Scientist: The target is a Crp/Fnr family transcriptional regulator from Alphaproteobacteria.

Target sequence: MIPGSLDRMVIQKQDELQKIWKKLGGNNRDTLLKFAQFLLEREEADHPPIPVEPLGIPAPPGENVVQALKRLKKNYPMIETDIQLLDDASQFIMQKVLGAPDTLLIEKMEKLFLDNYQRWRERDRSDVVV

Starting minibinder: NEDEEELTKEERKELIEKLVFRMRRKGISKRQIRFFLATLLLDAAENGFSKKDFKEAISKAEEAINNPKEAYEEAKNYFLRFLD

Structure prediction before any mutation:
């Protein structure tokens, strides 16, 4: 695999870190590891575990397509930052602007999110079941 | 105020089509235009299509033609925050 410019910089930094590690004495290796563990704990605290199952927030009465998009984003936190999904969902906002009825759009948008979740669920997983 | 009245769907369609035509002539893809306009019109789609709000969204879209990469990135960030 030949990395792109970003991948090349990451590999270069990993190589530099390994060279530093090899030259460090035991006390300084312990210190480096403790600092790395501290940074990892901060990273994990900033990014709590993403649930595997949708949250199941029910649709409120009288929901419009925008409120449904908010609900669906909340219901599917494992895919909520997928820009391609949100770009695809934007078509329903534009269809609303152009006069399509909310109930039809919500039905299609629920299917879009469910389909994306099922694809996410199946990636690199063997036997996890909904 | 006349600007507080809602546009009909025919009026909205006509305004959007004219704007899309202008943005396409500047080389902006249909997909980018859709996402950008959807983002600018989120509040109107939620709360009603007042003539004032629609005109403001169109005006912002026309300004963005001159800086489309920056405008698209700003729209992505706004879209995500709006949905929180």
């Amino acid at each position: 695999m030949i990395p792109g410019s970003l991948d090349r910089m990451v590999i270069q930094k990993q190589d530099e870190l390994q060279k530093i590690w090899k030259k460090l004495g035991g006390n300084n290796r312990d210190t480096l590891l403790k600092f790395a563990q501290f940074l990892l704990e901060r990273e994990e605290a900033d990014h709590p575990p993403i649930p595997v199952e949708p949250l199941g927030i029910p649709a409120p009465p009288g929901e419009n397509v925008v409120q449904a998009l908010k609900r669906l984003k909340k219901n599917y936190p494992m895919i909520e930052t997928d820009i391609q999904l949100l770009d695809d969902a934007s078509q329903f906002i534009m269809q609303k602007v152009l006069g399509a009825p909310d109930t039809l759009l919500i039905e299609k948008m629920e299917k879009l999110f469910l389909d994306n979740y099922q694809r996410w669920r199946e990636r690199d997983r063997s036997d996890v079941v909904v | 105020n006349e600007d507080e009245e809602e546009l009909t769907k025919e009026e909205r369609k006509e305004l959007i089509e004219k704007l899309v035509f202008r943005m396409r002539r500047k080389g902006i893809s249909k997909r980018q235009i859709r996402f950008f306009l959807a983002t600018l019109l989120l509040d109107a789609a939620e709360n009603g299509f007042s003539k004032k709000d629609f005109k403001e969204a169109i005006s912002k879209a026309e300004e963005a033609i001159n800086n489309p990469k920056e405008a698209y990135e700003e729209a992505k960030n706004y879209f995500l925050r709006f949905l929180d």

Colleague: All structures and binding outcomes here are predicted from models, not measured.

Scientist: What does R34Q+Y72R+F82L do to the binder?

Colleague: Computed binding goes down sharply, and the variant has no reliable placement. In the starting design, helix 2's R34 forms a salt bridge with the target's D87, which neutral glutamine cannot do. On helix 4, Y72 only grazes D87, while F82 rests against the target's V66 and K70. The mutations share the blame, and the start remains the incumbent.

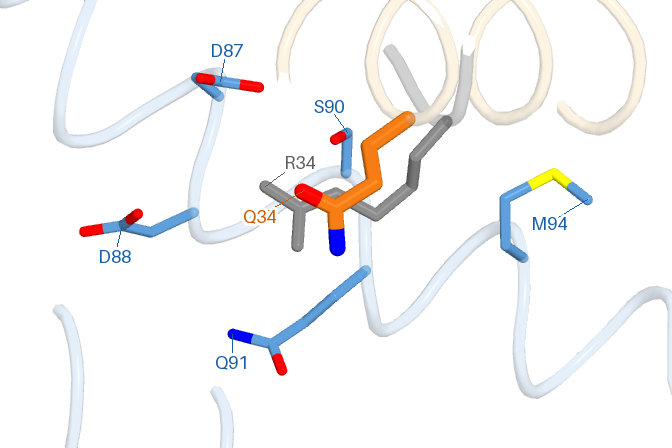
R34Q overlaid on the earlier pose near target D87, S90 and Q91, with the old side chain gray, the new one orange and target residues blue. Only one of the repeated predictions is pictured each time, with dashes for its possible hydrogen bonds; the text counts only contacts that most of the models share.

Scientist: And R34M+F35L+L83Y?

Colleague: It is predicted to bind far more weakly. M34 keeps contact with the target's M94 but gives up the salt bridge to D87 and the hydrogen bonds to D87 and S90. L35 hardly reaches D87, where F35 sits snugly. On helix 4, Y83 trades contact with the target's L69 for a hydrogen bond to its E80, which apparently cannot make up for the losses.

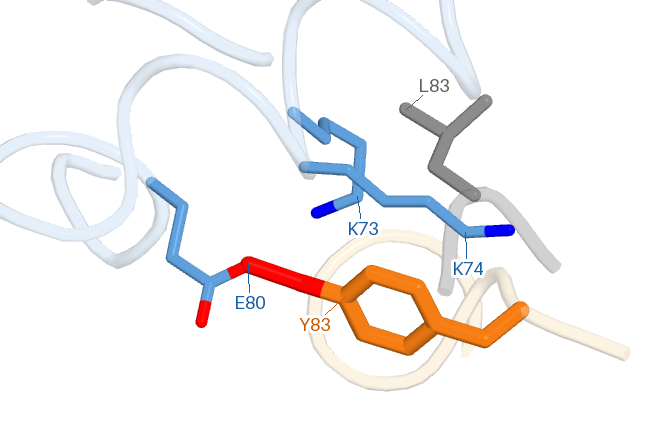
L83Y near target K73 and E80, with the old binder overlaid on the new pose.

Scientist: How does R31H+F54L+F82W fare?

Colleague: Computed binding falls steeply, leaving no trustworthy pose. The incumbent's R31, on helix 2, pairs with the target's acidic D87 and D88, and the shorter, mostly neutral histidine is probably a poor substitute. The other mutations resize helix 3's F54, against the target's V97, and F82, against its V66.

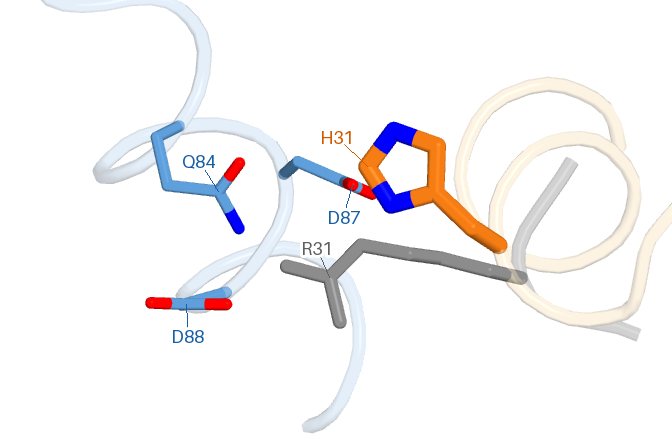
R31H overlaid on the earlier pose near target Q84, D87 and D88.

Scientist: What about R22K+F82L?

Colleague: This pair is predicted to bind much more weakly. Position 22, on helix 1, makes no lasting target contact with either residue. L82 still meets the target's K70 but loses V66, and the binder's R34 loses its hydrogen bonds to D87 and S90. The smaller side chain at 82 is the likelier cause, though it is not tested alone.

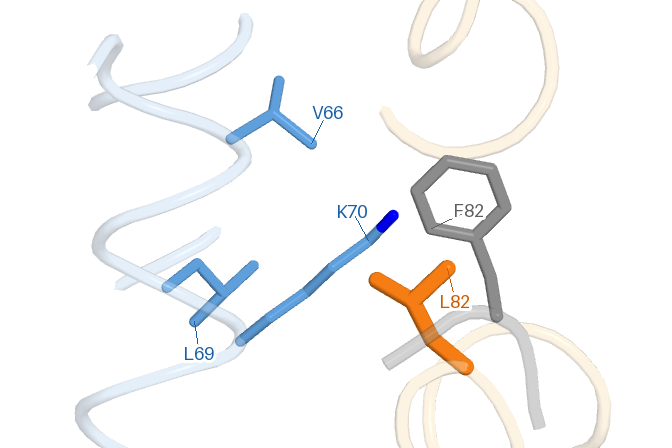
F82L beside target V66, L69 and K70.

Scientist: Next is R34M+F35E+E46S.

Colleague: Computed binding drops a long way, and the model cannot place the binder with confidence. M34 removes a positive partner for the target's D87, and E35 would put a negative charge beside it. Further along helix 2, serine gives up E46's salt bridge to the target's K70. All three plausibly worsen the charge match.

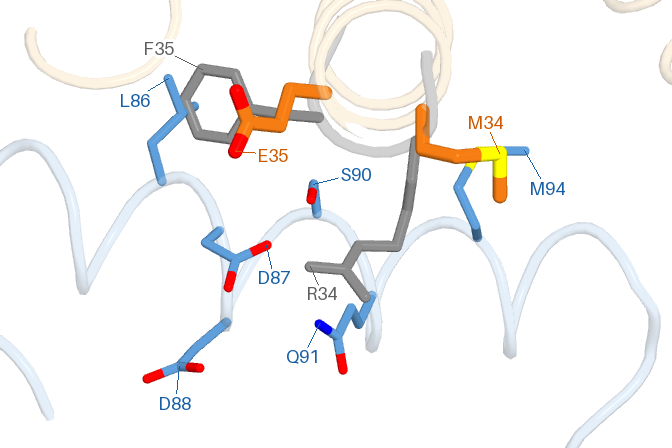
R34M+F35E near target D87, S90 and M94.

Scientist: What happens with I16Q+L80A?

Colleague: The prediction is much weaker binding, with no dependable pose. The incumbent's I16, on helix 1, lies against the target's M94 and L98, and its L80, on helix 4, against the target's I83 and L86. Making one polar and shortening the other probably weakens both hydrophobic patches.

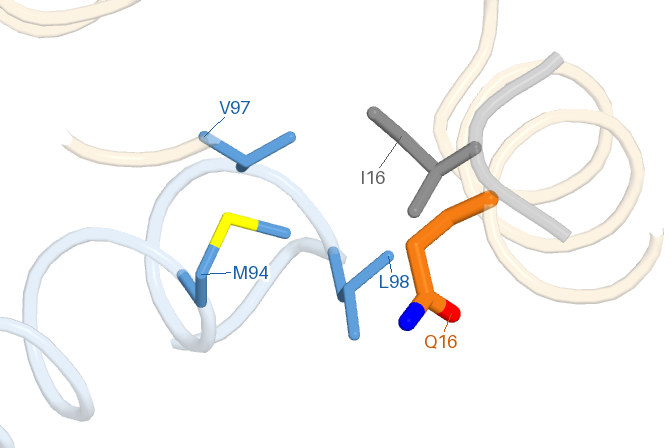
I16Q beside target M94, V97 and L98.

Scientist: And R31K+L37A+E46R?

Colleague: Computed binding goes far down, and the placement is uncertain. K31 keeps the positive charge, though with less reach toward the target's D87 and D88. Alanine removes most of the side chain that helix 2's L37 lays against the target's M94. R46 would face the target's K70 with a like charge, so repulsion may contribute.

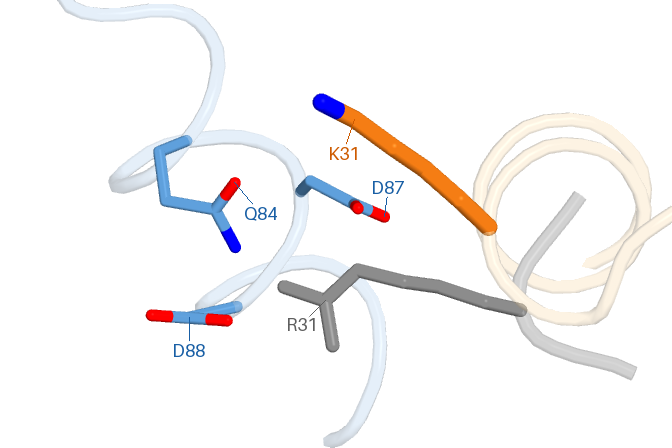
R31K overlaid on the earlier pose near target Q84, D87 and D88.

Scientist: What comes of E46K+F79L+L80M?

Colleague: It is predicted to bind far more weakly, without a settled pose. The charge facing the target's K70 is again reversed. On helix 4, L79 offers less surface than the ring lying against the target's L69 and L86, and M80 is more flexible than leucine. Their separate effects are unknown.

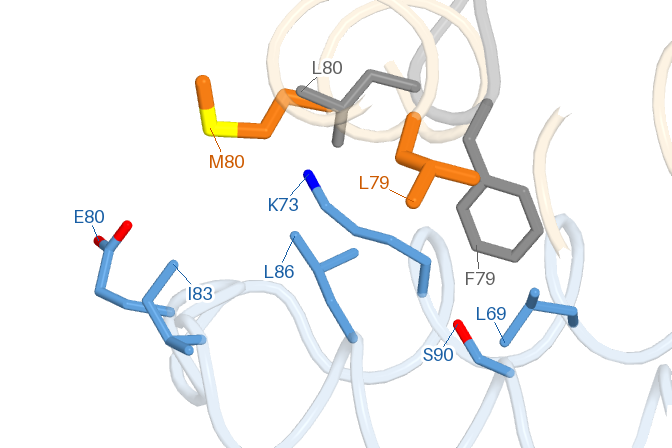
F79L+L80M near target L69, I83 and L86.

Scientist: How about L37M+L80W?

Colleague: Computed binding goes down, though less steeply. M37 preserves contact with the target's M94. W80 keeps the target's L86 but exchanges I83 for charged K73 and E80, perhaps a poorer setting for a large hydrophobic ring. Despite new nonpolar contacts nearby, the binder's R31 loses its salt bridge to D88, and R34 its hydrogen bonds to D87 and S90.

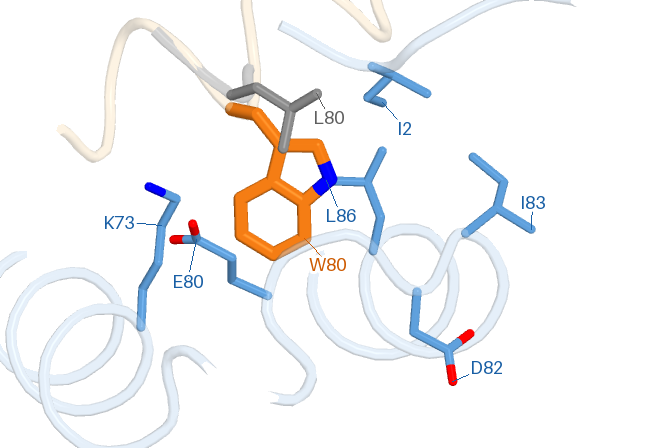
L80W among target K73, E80, I83 and L86.

Scientist: And I16V+L42A+Y72R?

Colleague: This one is predicted to bind more tightly and becomes the incumbent. V16 keeps contact with the target's M94, A42 on helix 2 only brushes the I93 that leucine leans on, and R72 has no steady partner. The pose shifts: the binder's R31 and F35 reach the target's I83, and R31 hydrogen-bonds to Q84. Smaller side chains may let the helices settle differently, but no single mutation can take credit.

Scientist: Does the shift cost anything?

Colleague: It costs the same D88 salt bridge and R34 hydrogen bonds as the previous round, so those look dispensable. Both R31 and R34 still pair with the target's D87.

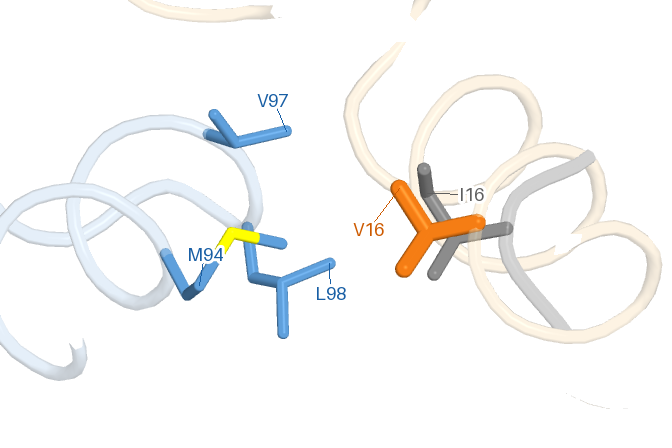
I16V near target M94, V97 and L98, with the old binder overlaid on the new pose.

Scientist: From that incumbent, what does R31K+R34Q+E74Q do?

Colleague: Computed binding plunges, and no reliable pose emerges. Both arginines facing the target's D87 are replaced, and lysine may not reproduce R31's added contacts with I83 and Q84. Helix 4's E74 only skims the target's Q14, so the arginines seem the likelier explanation.

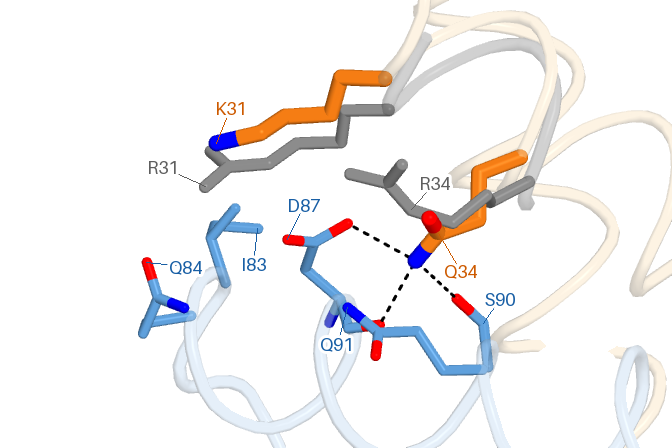
R31K+R34Q near target I83, Q84 and D87.

Scientist: What about A42P+E46Q?

Colleague: Far weaker binding is predicted, with the binder's position unresolved. A42 has little contact to lose, but proline lacks a backbone amide hydrogen and may distort helix 2. In this incumbent, E46 rests on the target's V66 without the K70 salt bridge, so losing that bridge is not the explanation.

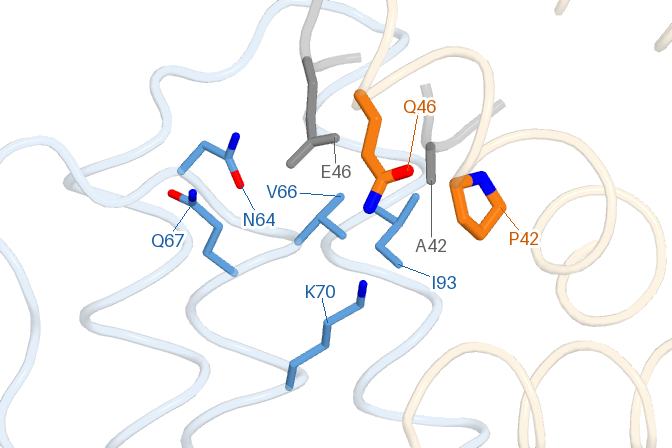
A42P+E46Q near target V66, K70 and I93.

Scientist: And R34L+E46Y+E70W?

Colleague: Computed binding is much lower, and the model finds no convincing placement. Leucine cannot keep R34's salt bridge to the target's D87. Tyrosine adds bulk beside the target's V66, and tryptophan replaces a helix 4 glutamate that scarcely meets the target's I11. The extra hydrophobic surface brings no evident compensation.

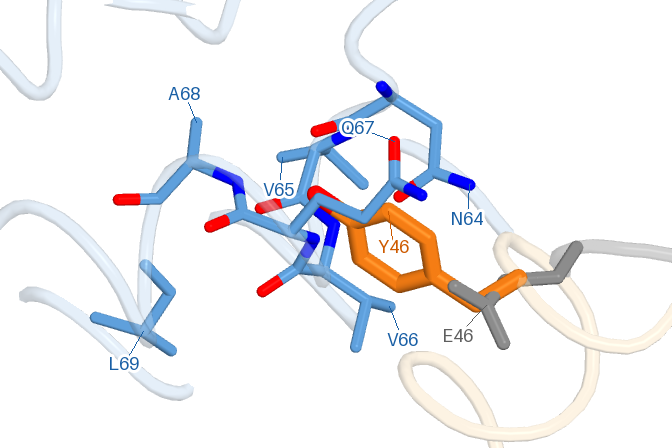
E46Y overlaid on the earlier pose near target N64, V66 and Q67.

Scientist: How does T39A+K76L turn out?

Colleague: Computed binding goes up, and this becomes the incumbent. Position 39, on helix 2, has no lasting target contact before or after. On helix 4, L76 lies against the target's I83 just as K76 does. Leucine may suit that nonpolar neighbor better, and alanine may stabilize its helix, but the unchanged contacts do not settle the cause.

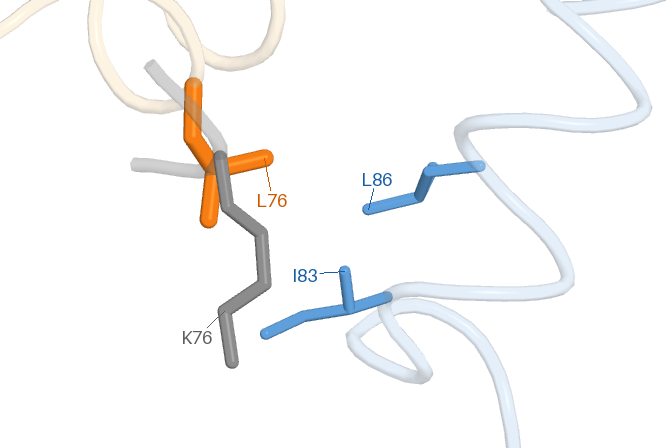
K76L beside target I83 and L86.

Scientist: What does A38Q+F82S do?

Colleague: It is predicted to bind far more weakly, with no secure pose. The incumbent's A38, on helix 2, fits against the target's S90 and I93, where glutamine may be too large. Serine removes the ring that F82 sets against the target's V66. Either could be responsible.

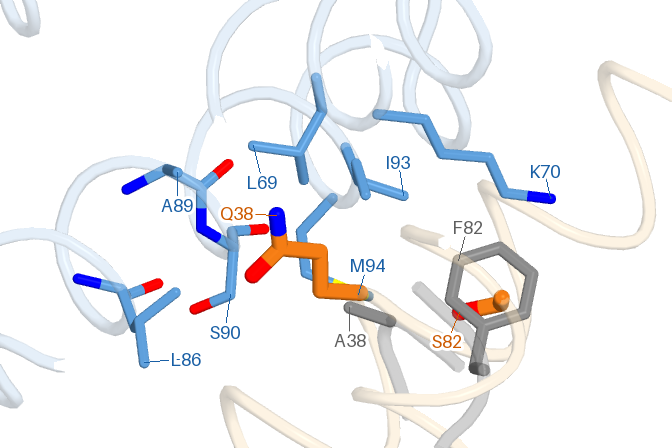
A38Q+F82S overlaid on the earlier pose near target K70, S90 and I93.

Scientist: And K9V+K13R+R34Q?

Colleague: Computed binding goes down, so the incumbent stays. On helix 1, V9 keeps contact with the target's G99, and R13 gains a hydrogen bond to the backbone of its L98. But Q34 loses the salt bridge to the target's D87 and only grazes Q91 and M94. That loss probably outweighs the gain, consistent with every other replacement of R34.

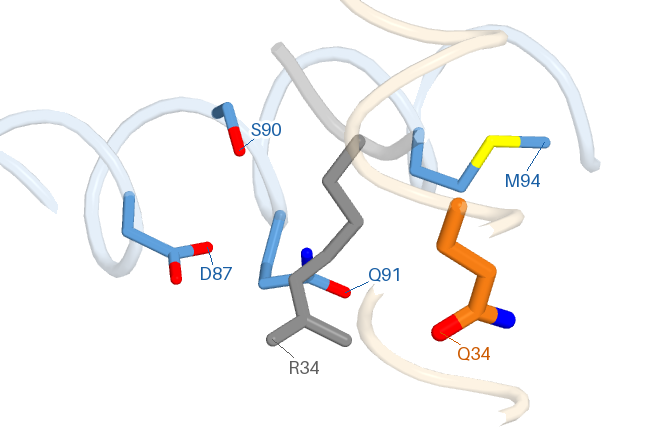
R34Q near target D87, Q91 and M94.

Scientist: Which design is best overall?

Colleague: The one carrying I16V+L42A+Y72R and T39A+K76L. It is predicted to bind far more tightly than the start, with a confidently modeled interface.

Final sequence: NEDEEELTKEERKELVEKLVFRMRRKGISKRQIRFFLAALLADAAENGFSKKDFKEAISKAEEAINNPKEAREEALNYFLRFLD

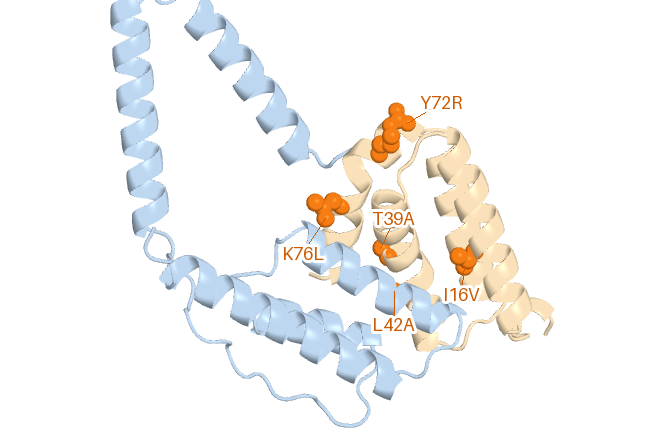
The final complex, with the target pale blue, the binder pale orange and side chains that differ from the start as orange spheres.

Scientist: So what does this target want from a binder?

Colleague: The predictions favor arginines at binder positions 31 and 34, paired with the target's D87, amid broad hydrophobic coverage. The binder's F35, L76, F79 and L80 cover the target's I83 and L86, while its V16, L37, L41 and F49 cover M94, V97 and L98. The binder's E46 and F82 meet the target's V66, and its L83 and D84 meet K73, the latter through a salt bridge. Small residues suit binder positions 38 and 42, near the target's I93.

The predictions argue against replacing either arginine, putting an acid at 35 or a positive charge at 46, resizing F82, making 16 polar, or introducing proline into helix 2. Because the mutations come in groups, these preferences are inferences, with R34 the most consistently supported.